Biochemist: The target is a DUF721 domain-containing protein, with this sequence: MKRLSDVLGTVFADGDVPNAARANMVMRQWPTAVGEILGQHSVADRYDHGVLWVEASGSAWAQEIRMSQGAILERLNEMAGEQLFREIRVLHRSRKPEMLR

The starting design is an 82-residue minibinder: HEDEDESEDARRRRRVERFLYEQLYIAIQAAKRIRSKKQKREAIKALRKLIKFAKNSKYYNKTIEKIVKTFEKLLKAVEEAQ

Folding the sequences together gives this model.
Amino acid sequence: MKRLSDVLGTVFADGDVPNAARANMVMRQWPTAVGEILGQHSVADRYDHGVLWVEASGSAWAQEIRMSQGAILERLNEMAGEQLFREIRVLHRSRKPEMLR
Amino acid sequence: HEDEDESEDARRRRRVERFLYEQLYIAIQAAKRIRSKKQKREAIKALRKLIKFAKNSKYYNKTIEKIVKTFEKLLKAVEEAQ
């Protein structure tokens, strides 16, 4: 008879929903991944199949995130402990972004 | 332009989805650490409340449906464990 921890480790290791659950926990730490300055001018919005959608306050901040995408993905995946984030897509708006807390 | 007029419902829906993803992660980790009948009973109660909340959400959609099915799979595993 298998123990519950073994079953849970097997059943919930992979899949769209478990992956999104882990990704959303990492997304709460967005300022850690990008630094305080970028974190104050951007928010991680949602995760979908390896893609992190980010909103930035203005085109200059969006450009900075796009130029730093490789380093940011590396940090996010280090925080996740797995290759969870594959791509960042950035939208920009004229107002300061506020994410759901 | 309509960027600033993103509907309040869309923002609330995303908040509910993120909340449910976070609660699912927390629930899976907590279930791995169940050691007693009391902890098992409390986990079952909490999972049933989360499932009820999610099914009754006015923002119910395909994403929430998938999360609920995952909660139900977790609940079944907890209920069937010794």

How does it sit on the target?

Structural biologist: The structures and binding outcomes are all computed, not measured. Along the binder's helix 1, R14, R18 and E22 make polar contacts with target D45, N24 and R28, respectively. Binder Y21 and Y25 cover the target's stretch from V17 to M25. Binder I28 joins T70, K73 and L74 of helix 3 around target F12. Each round is compared with the incumbent, the best design so far.

Biochemist: Does E4Y+R15A+Y21F weaken or strengthen the association with the target?

Structural biologist: It is predicted to strengthen it, and becomes the incumbent. F21 loses a hydroxyl but keeps its ring against target V17, A20, A21 and N24, a mostly nonpolar patch that plausibly suits phenylalanine. Y4 grazes the target's tail, and position 15 has no steady contact before or after. Binder R18 also gains a salt bridge to target D45. This round cannot assign credit to any single replacement.

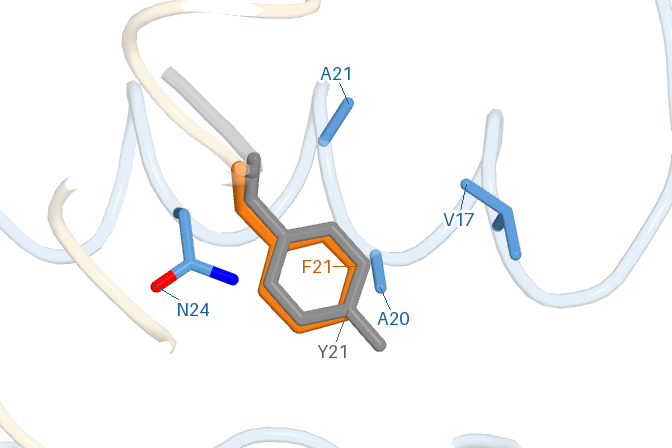
Y21F beside target V17, A20, A21 and N24, with the old side chain gray, the new one orange and target residues blue. Throughout, dashed lines are the polar contacts of just the one model drawn; the text follows the consensus of the predictions, so the two can differ.

Biochemist: Does reverting that loop position with Y4E reduce binding?

Structural biologist: No, predicted binding holds, and the incumbent keeps Y4. A glancing contact with target L100 and R101 gives way to one with R95. That suggests the earlier gain comes from R15A, Y21F or both.

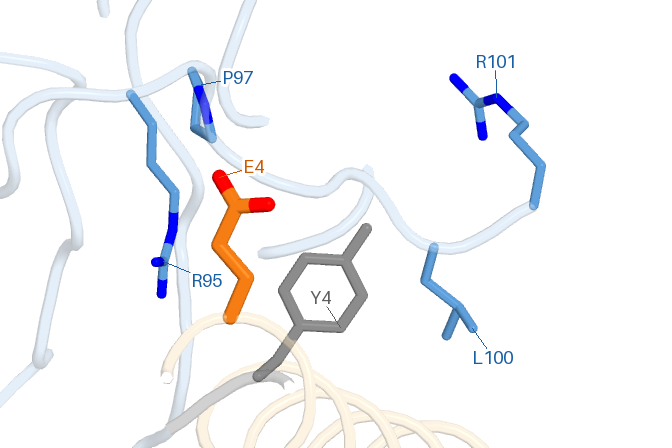
Y4E with target R95, P97, L100 and R101.

Biochemist: Does F21H tend to improve or spoil binding?

Structural biologist: It spoils it badly in the prediction. Histidine still meets target A20, A21 and N24 but loses V17. Its smaller, more polar ring probably covers this nonpolar patch less well.

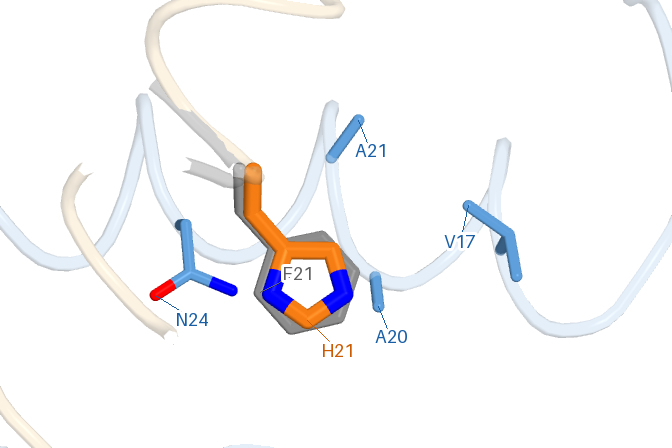
F21H with target V17, A20, A21 and N24.

Biochemist: Is the association weaker or stronger with R18I?

Structural biologist: Much weaker, as modelled. R18 lies against target M27 and holds D45 through both a salt bridge and a hydrogen bond to its backbone. Isoleucine only brushes target N24. A short, uncharged side chain can make neither polar interaction, which likely explains the loss.

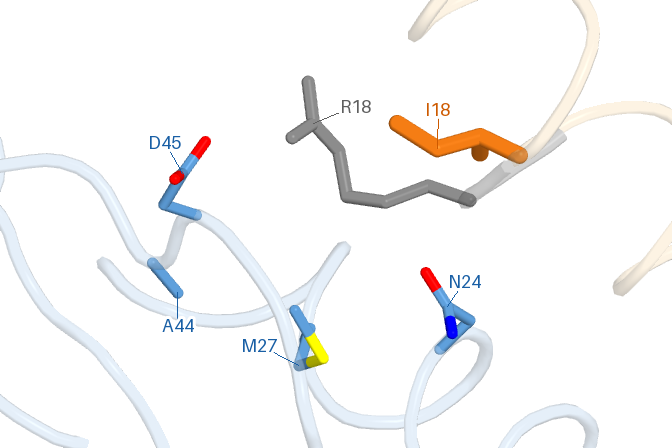
R18I with target N24, M27, A44 and D45.

Biochemist: Does L74W, in helix 3, reduce binding?

Structural biologist: Yes, predicted binding falls sharply. Tryptophan touches target L8 and F12 just as leucine does, but the binder shifts, and its K32 loses target L8. I infer that the large ring cannot fit without displacing the binder.

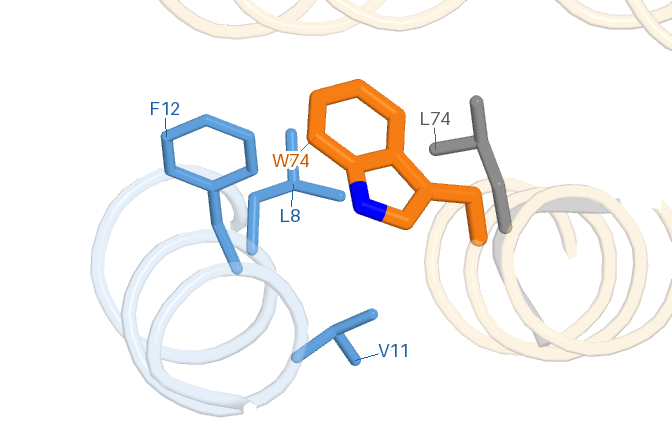
L74W with target L8, V11 and F12.

Biochemist: Would R12K improve binding or spoil it?

Structural biologist: It seems to do neither in the prediction, so R12 stays. Neither side chain at this helix 1 position has a steady partner on the target, and the positive charge is preserved.

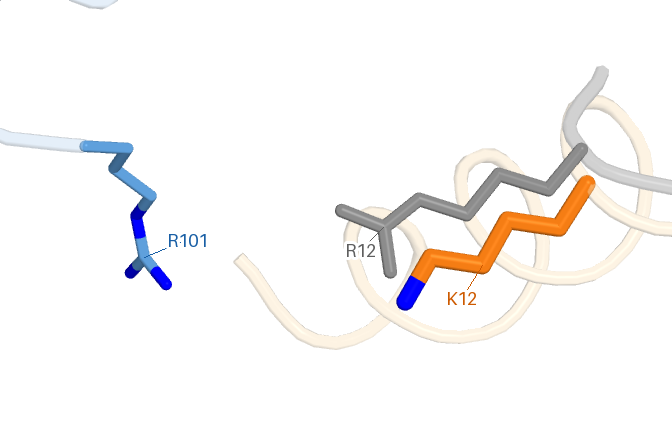
R12K with target R101.

Biochemist: Does A31V weaken or strengthen the association?

Structural biologist: It is predicted to weaken it. In helix 1, A31 just grazes target L4 and L8. Valine makes fuller contact with both, but the binder moves. The extra methyl groups may act as a wedge, so more contact need not mean a better fit.

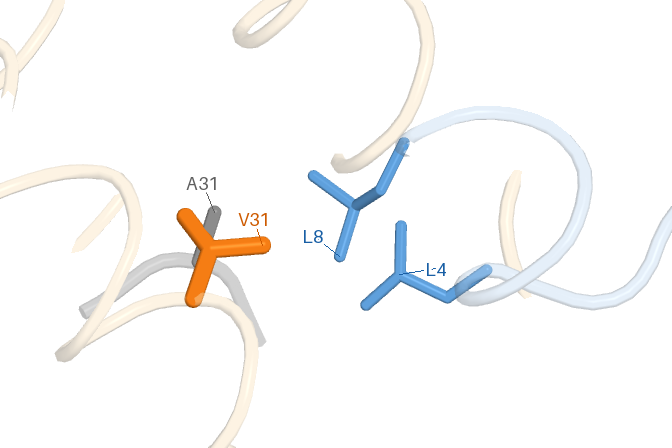
A31V with target L4 and L8.

Biochemist: Does the charge reversal E8R reduce binding?

Structural biologist: No, computed binding is about the same, and E8 stays. Neither residue, early in helix 1, engages the target steadily here, which may be why the sign of the charge matters so little.

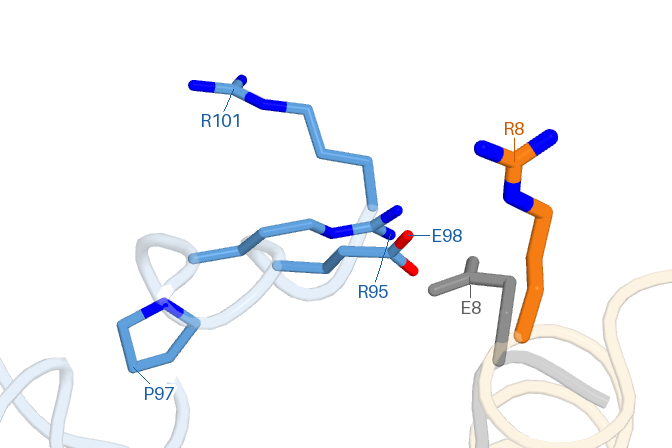
E8R with target R95, P97, E98 and R101.

Biochemist: Can you tell me whether I28M tends to help or hurt?

Structural biologist: It hurts predicted binding. Both side chains rest against target F12, though binder R18 loses its contact with target M27. The contacts give no clear cause; perhaps branched isoleucine presents a firmer surface to the ring than flexible methionine.

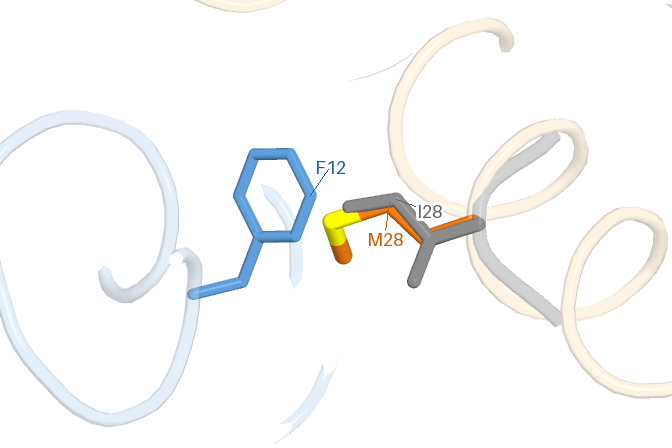
I28M with target F12.

Biochemist: Does R14K loosen or tighten the association?

Structural biologist: It loosens the modelled association. In the incumbent, R14 forms salt bridges with target D45 and E55 and lies along R46, despite their like charges. Lysine retains only D45. Arginine's broad, flat charged group seems better able to span these strand residues.

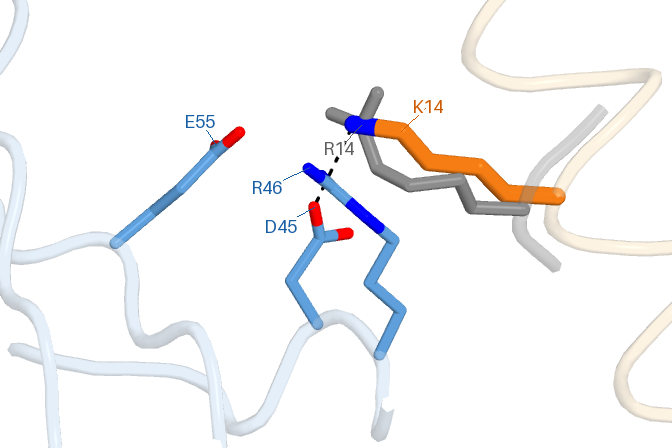
R14K with target D45, R46 and E55.

Biochemist: Does E6P reduce binding?

Structural biologist: No, it increases predicted binding, and P6 joins the incumbent. Neither the old nor the new residue has a steady target contact at this stage, so contacts don't explain the gain. Proline might restrain the loop before helix 1, or removing a negative charge might help, but both are conjecture.

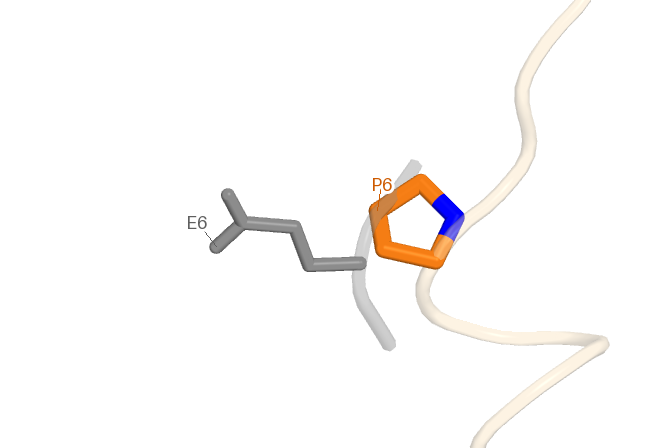
E6P in the binder, with no target residue close enough to be drawn.

Biochemist: Is R18L likely to improve or spoil binding?

Structural biologist: It is expected to spoil it severely. The variant cannot be placed reliably on the target, so its contacts are unknown. Like isoleucine, leucine cannot reproduce arginine's salt bridge and hydrogen bond with target D45, and hydrophobic bulk appears to be no substitute.

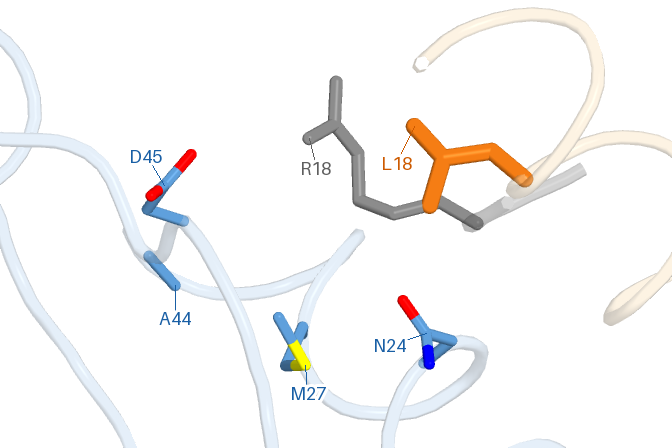
R18L with target N24, M27, A44 and D45.

Biochemist: Does R14K+R18S+A81L weaken or strengthen the association?

Structural biologist: It greatly weakens it in the prediction, again leaving the bound arrangement uncertain. In the incumbent, both arginines contact target D45, while the loop residue A81 touches target L4. Earlier rounds make the arginine replacements the likely causes, but the effect of A81L cannot be separated out.

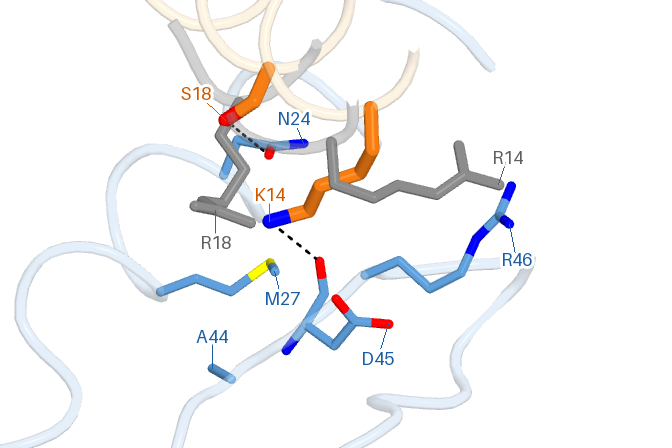
R14K+R18S with target N24, M27, A44, D45 and R46.

Biochemist: Does Y25F+L74I+A77P reduce binding?

Structural biologist: Yes, computed binding drops. F25 keeps tyrosine's contacts with target A21, R22 and M25. I74 keeps target F12 but loses L8. P77, like alanine, only skims the target, but proline lacks the backbone hydrogen bond donor that helix 3 would normally use. Lost packing or a strained helix could be responsible, though no replacement is isolated.

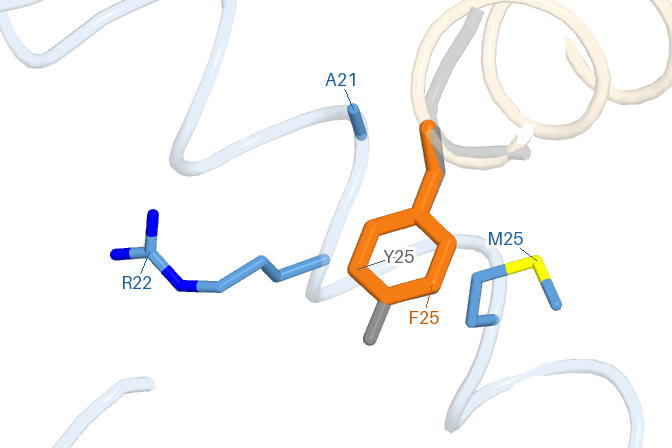
Y25F with target A21, R22 and M25.

Biochemist: Does E22V tend to improve binding or spoil it?

Structural biologist: It improves predicted binding, and V22 is carried forward. Both residues sit against target N24, M25 and R28. Glutamate's salt bridge to target R28 in the starting design is already absent by this round. Valine may therefore keep the packing, with a nonpolar face for the methionine, while avoiding the cost of partly burying a charge.

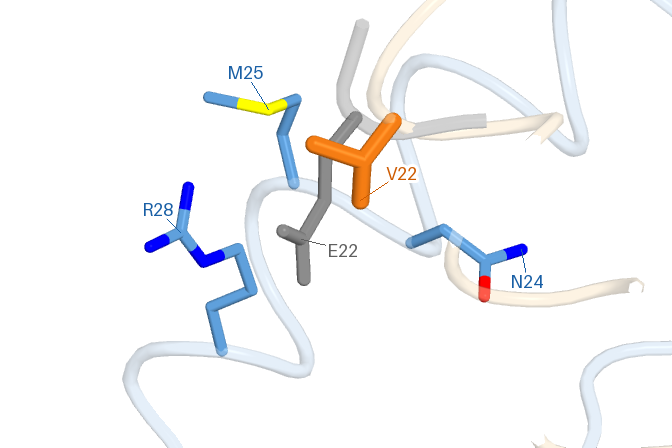
E22V with target N24, M25 and R28.

Biochemist: Does Y4F make the association weaker or stronger?

Structural biologist: Neither, as modelled, so Y4 remains. Tyrosine has no steady contact in this incumbent, whereas phenylalanine settles against target E55 and L91. Those contacts bring no evident gain, perhaps because pinning down a loose end has a cost.

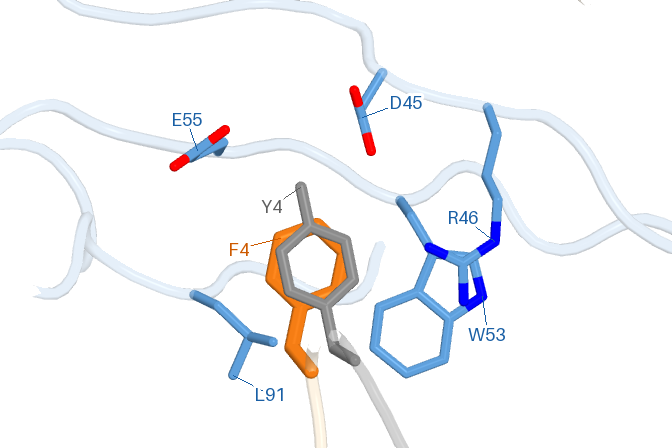
Y4F with target D45, R46, W53, E55 and L91.

Biochemist: Does E8T reduce binding?

Structural biologist: No, predicted binding holds, and the incumbent is unchanged. E8 now has a salt bridge with target R93, which threonine gives up. That pair apparently contributes little, as is common when water competes for the charges.

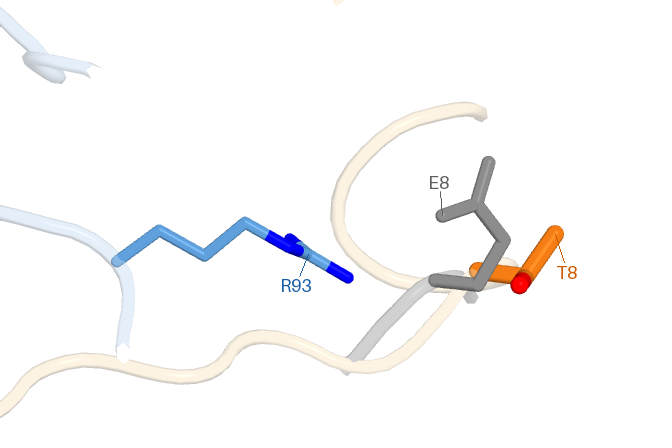
E8T with target R93.

Biochemist: Would A31R help or harm binding?

Structural biologist: It is predicted to harm it greatly. Arginine presses against target L4 and the binder shifts, separating its K73 from target F12 and its L74 from target L8. Together with the valine result, this suggests there is little room at position 31.

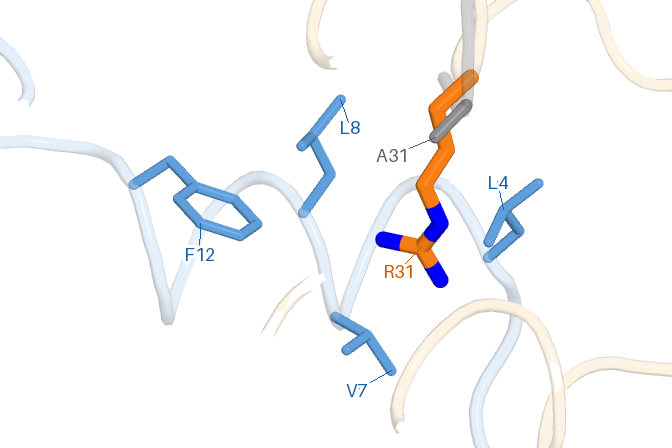
A31R with target L4, V7, L8 and F12.

Biochemist: Which design comes out best overall?

Structural biologist: The one carrying E4Y+E6P+R15A+Y21F+E22V. Its predicted binding is far better than the starting design's, and its interface is modelled with confidence. Its sequence is: HEDYDPSEDARRRRAVERFLFVQLYIAIQAAKRIRSKKQKREAIKALRKLIKFAKNSKYYNKTIEKIVKTFEKLLKAVEEAQ

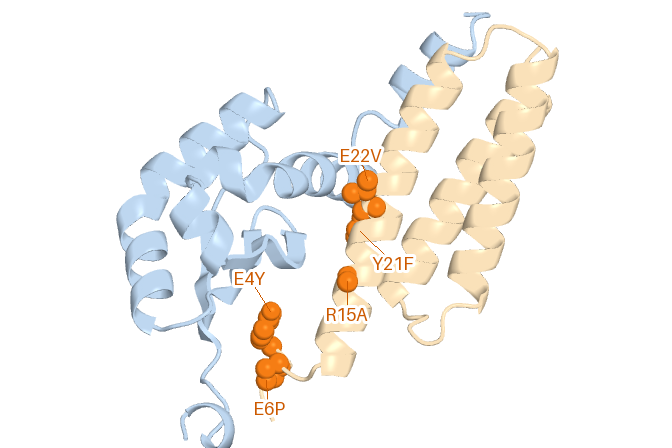
The final complex, with the target pale blue, the binder pale orange and the side chains that differ from the start as orange spheres.

Biochemist: What does this target want from a binder?

Structural biologist: The predictions favor an interface in three parts. The first is polar, with binder arginines at 14 and 18 facing target D45. R18 appears especially important, supplying a salt bridge and a backbone hydrogen bond. Isoleucine and leucine fare very poorly there, and at 14 even lysine falls short.

The second lies along target V17 to R28. Here the predictions favor a nonpolar aromatic ring at binder position 21, phenylalanine rather than histidine, and valine over glutamate at 22. Binder Y25 adds another ring, although it is never varied alone.

The third is the hydrophobic surface around target L4, L8 and F12, where shape seems decisive. The favored binder residues are isoleucine at 28, a small alanine at 31 and leucine at 74. Away from these contacts, proline is favored at 6, while positions 4, 8 and 12 tolerate the replacements tried.

The predictions argue against removing the arginines that face target D45, making binder position 21 more polar, and adding bulk at 31 or 74. Proline within helix 3 also deserves caution, though the evidence for that comes only from a combined round.